# Mutations in a nanobody directed at an Alteromonas DUF3224 domain-containing protein

Target sequence: MKKIVGEFDVELNPVEPTFMADDDNTVNRMTISKTYKGELSASGKGEMLSVVTPVQGSAGYVAMEIIKGSVEGKTGAFVVQHSGIMGPSGEALNIPIIPNSGSGELSGIVGSMQIKVNNGKHYYELEYGLQEPD

Starting nanobody (VHH): QVQLVESGGGLVQAGGSLRLSCAASGFTVEDSDPAWYRQAPGKEREWVAAIHRFFGTTRYADSVKGRFTISRDNAKNTVYLQMNSLKPEDTAVYYCNVLHLDEDGKYHEYWGQGTQVTVSA

Predicted structure:
């Protein structure tokens, strides 16, 4: 497994959710548009569904994101799934590559991503491997 | 050194407006979940508004919905509370509060010193 790091820009745009909570929880749907820079040079497109609770910082979300471009010069696409829980007791974020979602030169890609924010900048860490066919 | 410094409080007539600012140093507001609280004389401190750092979702106490707006300016590392249509019941000390997520995923809570808002009839 190889590990690459870089920066990304992200834009989240709200869309109308199909359901609402009856209480003080807030349901959100948003489109995801990302530009990954560096050794992952790619666009990301997807959607997320989230709930922000009345407790400050407390929320959860799920998302699907299609990443298309290049990984260390290999061109193709792959899909990541996000699940995240945030709150005063901590953060748990899991962004695996969906197995068998790779295409082109990224066929057989496996791994996961981490996201960090530092000084207002968004960073990714992609840990990945390419499983050989046959 | 972590600091939160509120400003913009003062005396205003009912129906007026004020804008509170909370300047942060020692951490970035973008990495944080900011909120405003207030405490009137003889009452418990109450939550007023919050922004979720990741989703940008704003939430408000029922007593201020439609009148107050929380916002942030990440370039200035500052949180704001725009207070419109002020009522005498809004008289309180207003506190900036931040839950900051460190690199290890652990939250730290910071409070400002407070700024007085007085709304006269």
């Amino acid at each position: 497994m190889k590990k690459i790091v870089g920066e990304f820009d992200v834009e989240l745009n709200p869309v109308e959710p199909t359901f609402m909570a009856d209480d003080d929880n807030t349901v959100n749907r948003m489109t995801i548009s990302k530009t990954y820079k560096g050794e992952l040079s790619a666009s990301g497109k997807g959607e997320m569904l989230s709930v922000v609770t009345p407790v400050q910082g407390s929320a959860g979300y799920v998302a699907m994101e299609i990443i298309k471009g290049s990984v260390e010069g290999k061109t193709g696409a792959f899909v990541v799934q996000h699940s995240g829980i945030m709150g005063p007791s901590g953060e748990a974020l899991n962004i695996p590559i969906i197995p068998n979602s790779g295409s082109g030169e990224l066929s057989g890609i496996v791994g996961s991503m981490q996201i960090k924010v530092n000084n207002g900048k968004h960073y990714y860490e992609l840990e990945y491997g390419l499983q050989e066919p046959d | 050194q972590v600091q939160l410094v509120e400003s913009g409080g003062g005396l205003v007539q009912a129906g007026g407006s004020l804008r509170l600012s909370c300047a942060a140093s020692g951490f970035t507001v973008e990495d944080s979940d900011p909120a405003w609280y207030r405490q009137a004389p003889g009452k418990e401190r109450e939550w007023v508004a919050a922004i979720h750092r990741f989703f940008g979702t704003t939430r408000y106490a029922d007593s201020v919905k439609g009148r107050f707006t929380i916002s942030r300016d990440n370039a200035k590392n500052t949180v704001y509370l725009q207070m419109n249509s002020l009522k005498p019941e809004d008289t309180a000390v207003y506190y900036c509060n931040v839950l900051h997520l460190d690199e290890d995923g652990k939250y730290h809570e910071y409070w400002g010193q407070g700024t007085q808002v007085t709304v006269s009839a």

The modelled site comprised a strand surface around target Val52, Tyr61 and Met86, together with loops bearing Asp24, Gln56, Pro88 and Asn119. The nanobody's CDR2 lay against the strands, while CDR1 and CDR3 mainly met the loops. Residues are numbered sequentially along each chain, without an antibody numbering scheme. All structures and binding effects described here were computed rather than measured.

## Step 1: A35P+F55H

A35P+F55H was predicted to destabilize the complex severely. In the incumbent, the best design so far, binder Ala35 had grazed target Gln56, and Phe55 had rested against target Met48, Ser50, Val52, Ala59, Tyr61 and Met86. The variant could not be placed reliably. Histidine may have been too polar for this largely hydrophobic patch, or proline may have distorted CDR1.

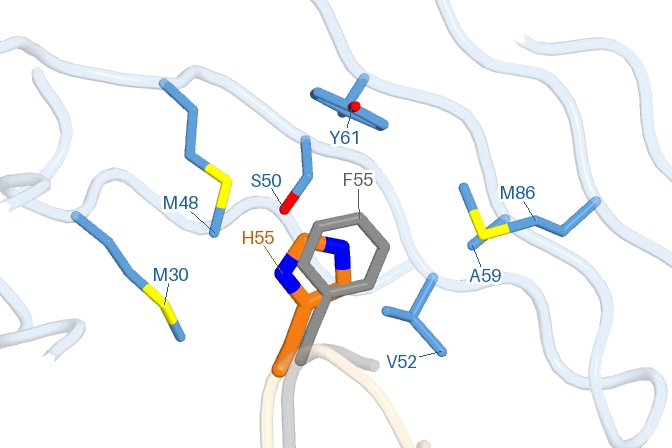
F55H laid onto the earlier pose, with the old side chain gray, the new one orange, and target residues including Met48, Val52 and Tyr61 blue. These views use one predicted model apiece and draw its polar contacts as dashes; the text counts only contacts that most of the models share.

## Step 2: D33L+F54Y

For D33L+F54Y, predicted affinity declined sharply. Binder Asp33 had touched target Gly57 and hydrogen-bonded through its backbone to Gln56, while binder Phe54 had leaned on target Tyr61 and Met86. No dependable pose emerged, and the effects of removing a charge and adding a hydroxyl could not be separated.

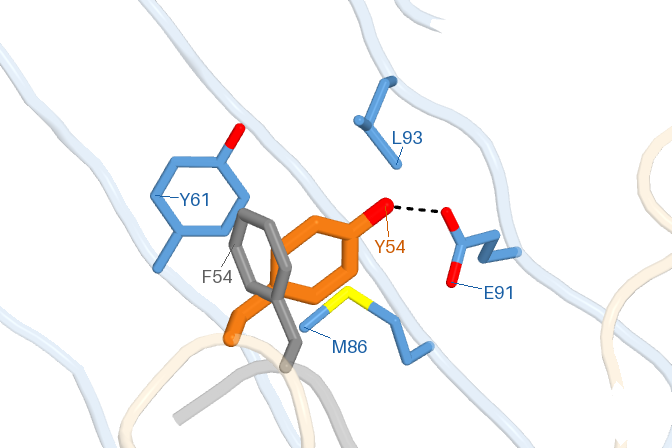
F54Y with target Tyr61, Met86, Glu91 and Leu93.

## Step 3: H52E+V98N

With H52E+V98N applied, binding was expected to weaken greatly. Binder His52 had contacted target Val52, Gly57 and Ala59 and hydrogen-bonded to the Gly57 backbone, whereas Val98 in CDR3 had hardly reached target Gln56. The variant's placement was uncertain. Burying a carboxylate may have been costly, although V98N could also have disturbed the nanobody.

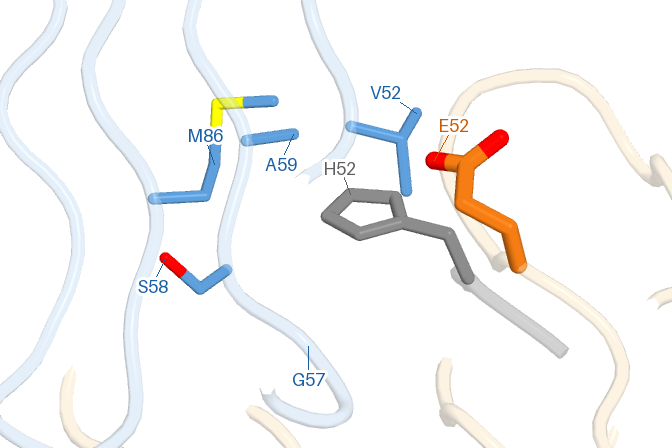
H52E with target Val52, Gly57 and Ala59.

## Step 4: E30S

After E30S, computed affinity stayed about level. Glu30 in CDR1 had rested on target Gly120, which the shorter serine only brushed. That contact apparently contributed little, and the incumbent was retained.

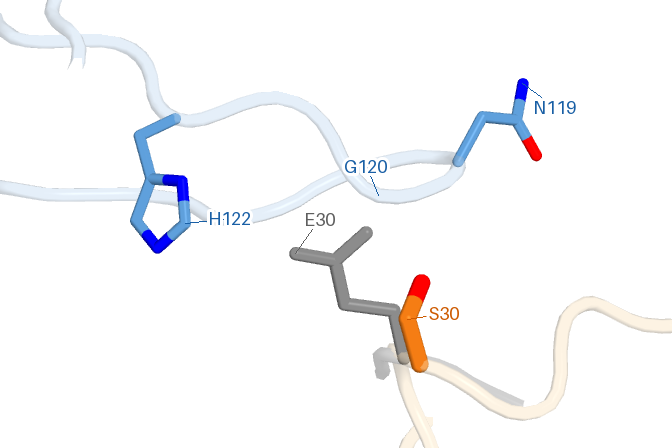
E30S with target Asn119, Gly120 and His122.

## Step 5: Y107R

For predicted binding, Y107R was roughly neutral. Tyr107 in CDR3 had lain against target Gly87 and Pro88. Arginine hydrogen-bonded to both backbones and contacted target Pro88 and Ser89. Polar bonds seemingly compensated for the lost ring, and the mutation was not kept.

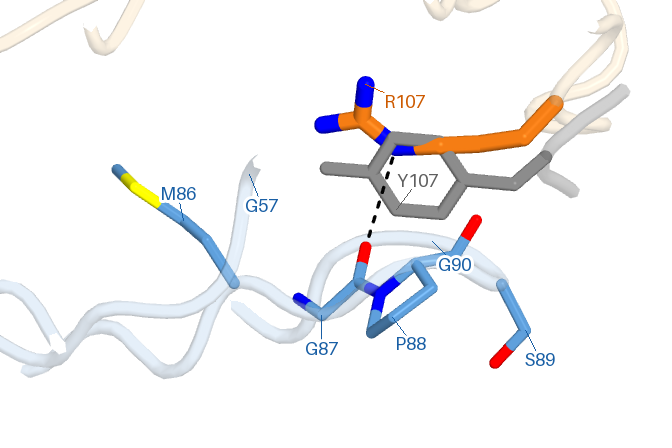
Y107R with target Gly87, Pro88 and Ser89.

## Step 6: N97S

N97S left the modelled stability of the complex essentially unchanged. Asn97 in CDR3 had hydrogen-bonded to target Gln56, and serine did so through its backbone. Elsewhere, binder Thr28 gained a hydrogen bond to target Asn119, and binder Arg59 replaced Thr57 in packing against target Thr26. The starting design remained the incumbent.

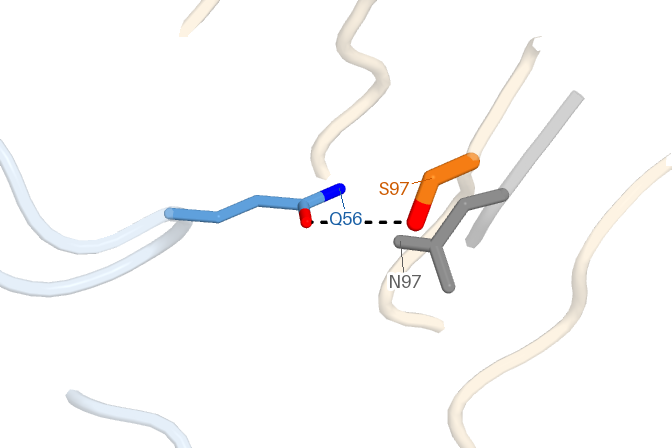
N97S with target Gln56.

## Step 7: R59F

The R59F variant's predicted affinity fell steeply. Arg59 in CDR2 had hydrogen-bonded to target Thr26 and the Asp24 backbone while touching Pro54. A rigid phenyl ring cannot supply those bonds, which may explain why no credible pose was found.

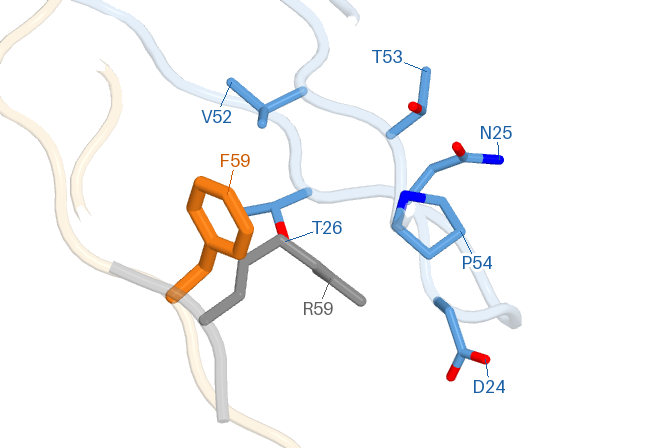
R59F with target Asp24, Thr26 and Pro54.

## Step 8: F54I

With F54I, binding was expected to strengthen, and the variant became the incumbent. Phe54 in CDR2 had contacted target Tyr61 and Met86, but isoleucine kept only Met86. Binder Phe55 also lost contact with target Met86, as did binder Glu30 with target Gly120. These losses did not explain the gain, though a smaller, branched side chain may have fitted the loop better.

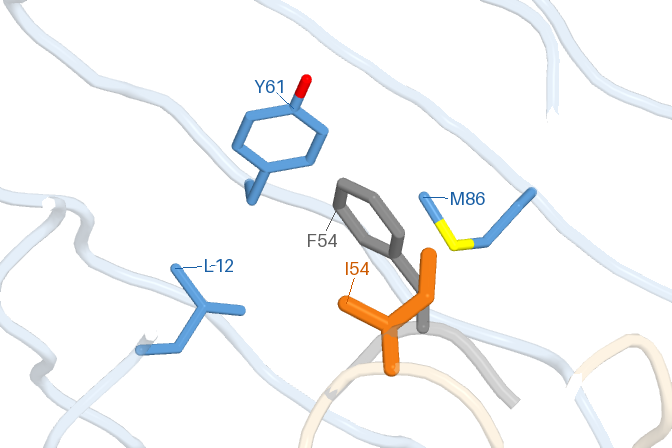
F54I with target Leu12, Tyr61 and Met86.

## Step 9: H52L

After H52L, computed affinity dropped drastically, and the binding mode became uncertain. Leucine's side chain could offer nonpolar contact with target Val52 and Ala59, but not binder His52's hydrogen bond to the target Gly57 backbone. This single mutation suggested that the bond, the flat ring or both mattered.

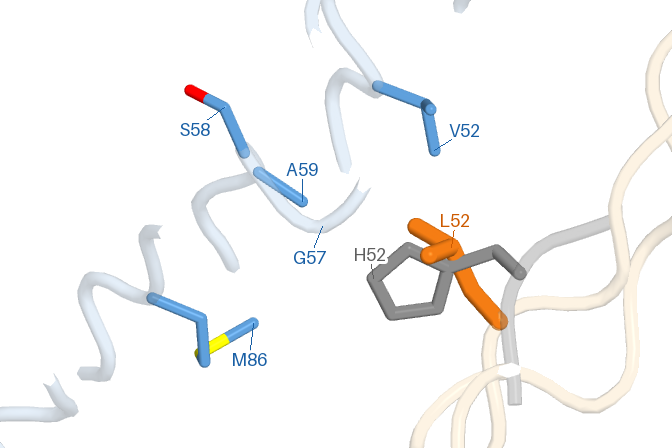
H52L with target Val52, Gly57 and Ala59.

## Step 10: A35D+Y107E

A35D+Y107E was highly detrimental to predicted binding. In the incumbent, binder Ala35 had sat against target Gln56, and Tyr107 against target Gly87, Pro88 and Gly90. No reliable pose remained. Either new carboxylate might have been costly to bury, and Glu107 might also have repelled target Glu91.

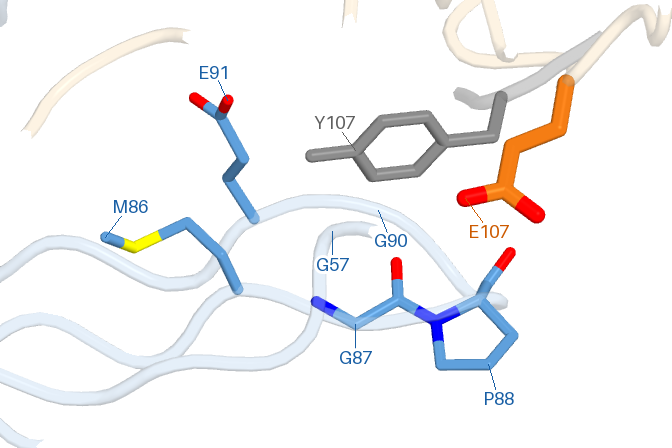
Y107E with target Gly87, Pro88, Gly90 and Glu91.

## Step 11: R59H

R59H strongly destabilized the modelled complex. In this incumbent, binder Arg59 had touched target Pro54 and hydrogen-bonded to its backbone. Histidine, like phenylalanine, gave no trustworthy placement, suggesting that even a polar ring fitted poorly here.

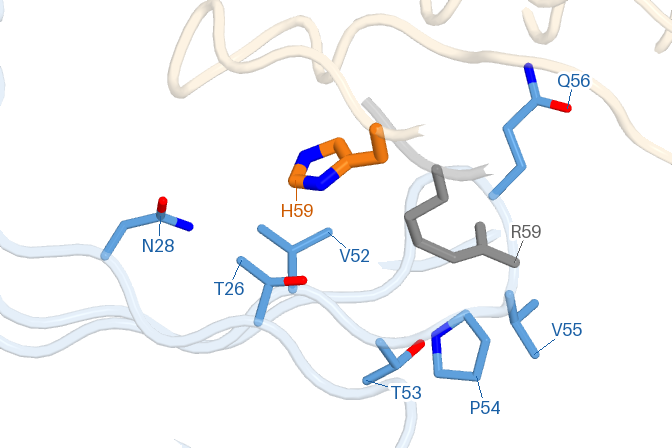
R59H with target Thr26, Thr53 and Pro54.

## Step 12: I54V

For I54V, predicted affinity held about steady. Valine preserved isoleucine's contact with target Met86, while binder Arg59 moved its hydrogen bond from the backbone of target Pro54 to that of Asp24. Either branched side chain appeared adequate, and Ile54 stayed.

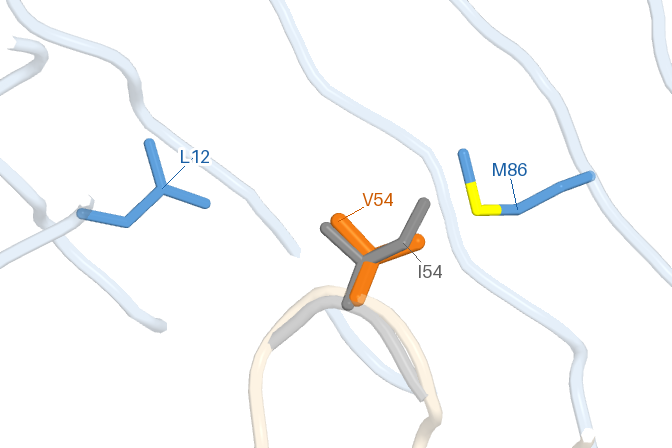
I54V with target Leu12 and Met86.

## Step 13: L101V

When L101V was applied, binding was predicted to tighten, and the mutation joined F54I in the incumbent. Leu101 in CDR3 had only skimmed target Glu91, and valine made no persistent contact. Binder Tyr107, however, left target Gly90 and gained hydrogen bonds to Glu91 and the Gly87 backbone. The benefit was plausibly indirect, with the shorter side chain letting CDR3 settle differently.

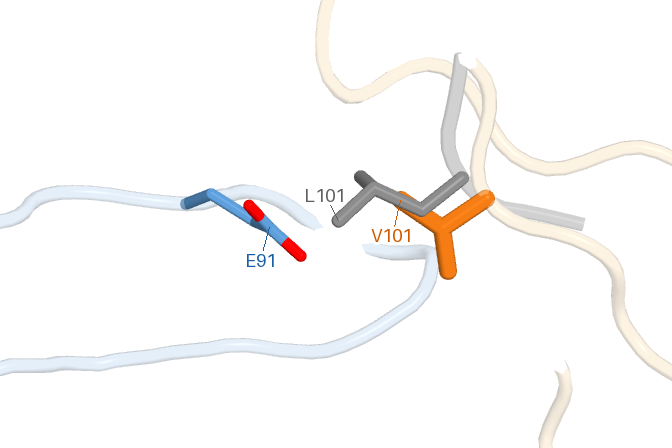
L101V with target Glu91.

## Step 14: R59N+E103W

With R59N+E103W, computed affinity increased, and both mutations were carried forward. Binder Asn59 still touched target Pro54 but hydrogen-bonded to the Thr53 backbone instead. In CDR3, Glu103 had scarcely reached the target, whereas tryptophan lay against target Lys116, Asn118 and Tyr123. Binder Lys65 gained a salt bridge with target Asp24, although Ile54 and Tyr107 lost their respective contacts with target Met86 and Gly87. The broad indole probably added useful packing, but neither mutation was tested alone.

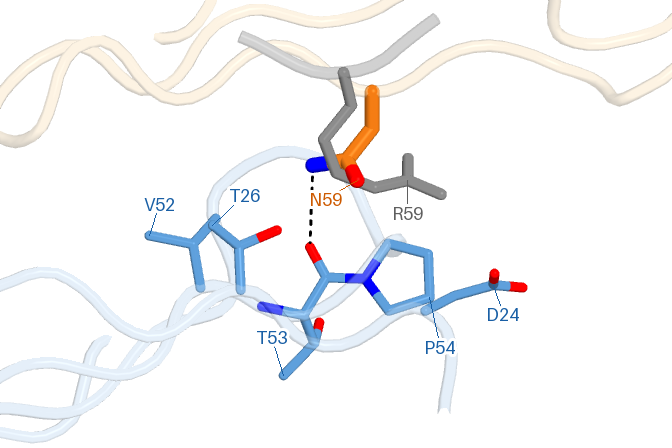
R59N with target Asp24, Thr53 and Pro54.

## Step 15: D31F+L99I

D31F+L99I was very harmful to predicted binding. Asp31 in CDR1 had contacted target Val117 and hydrogen-bonded to the Asn119 and Gly120 backbones, while Leu99 in CDR3 had flanked target Gln56. The variant lacked a convincing pose. Loss of the aspartate's bonds was a plausible cause, but altered branching at position 99 could have contributed.

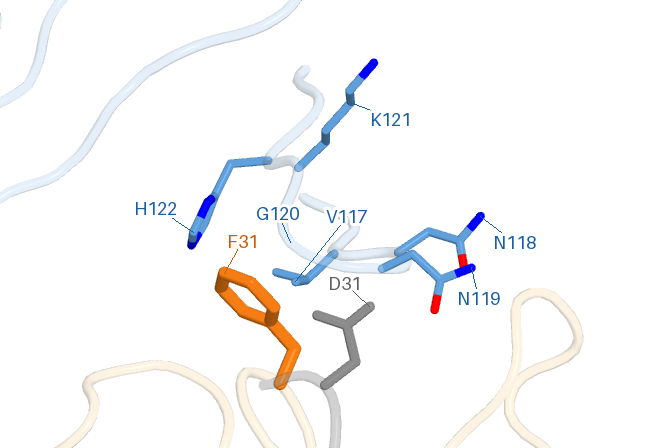
D31F with target Val117, Asn119 and Gly120.

## Step 16: E30P+V101P

E30P+V101P was predicted to destabilize the complex greatly. Binder Glu30 had rested on target Gly120, and Val101 had made only glancing contact. Neither proline engaged the target consistently. Binder Trp103 lost target Asn118 and Tyr123, despite new CDR3 contacts with target Gly87 and Pro88. Proline restricts the backbone and may have reshaped either loop.

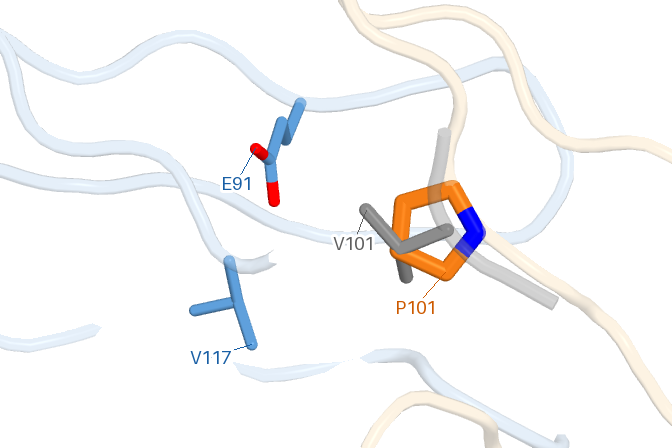
V101P with target Glu91 and Val117.

## The final design: F54I+R59N+L101V+E103W

The best design came from step 14. It had a confidently modelled interface and was predicted to bind far better than the start.

Final sequence: QVQLVESGGGLVQAGGSLRLSCAASGFTVEDSDPAWYRQAPGKEREWVAAIHRIFGTTNYADSVKGRFTISRDNAKNTVYLQMNSLKPEDTAVYYCNVLHVDWDGKYHEYWGQGTQVTVSA

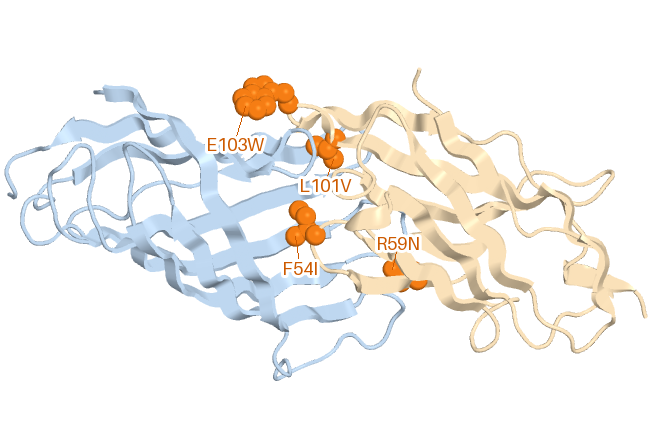
The final complex, with the target pale blue, the binder pale orange and side chains that differ from the start as orange spheres.

## What the predictions favored

The favored interface rested on CDR2: aromatic Phe55 on the target's hydrophobic strand patch, His52 bonded to the target Gly57 backbone, and cationic Arg53 paired with target Glu91. Binder position 54 suited isoleucine or valine, and position 59 a polar side chain without a ring. Binder Asp33, Tyr37 and Asn97 hydrogen-bonded to target Gln56, with Ala35, Ala50 and Leu99 packed around it.

At the edges, the predictions favored binder Val101 and, together with Asn59, a large aromatic residue at 103 facing target Lys116, Asn118 and Tyr123. Binder Asp31 held the adjoining target loop. Serine at 30 or 97 and arginine at 107 were each tolerated in the starting design.

The clearest substitutions to avoid were leucine at 52 and phenylalanine or histidine at 59. Variants with new prolines or acidic residues in the CDRs, or without Asp31 or Asp33, also fared much worse in the predictions, though all carried paired mutations that left the individual cause unresolved.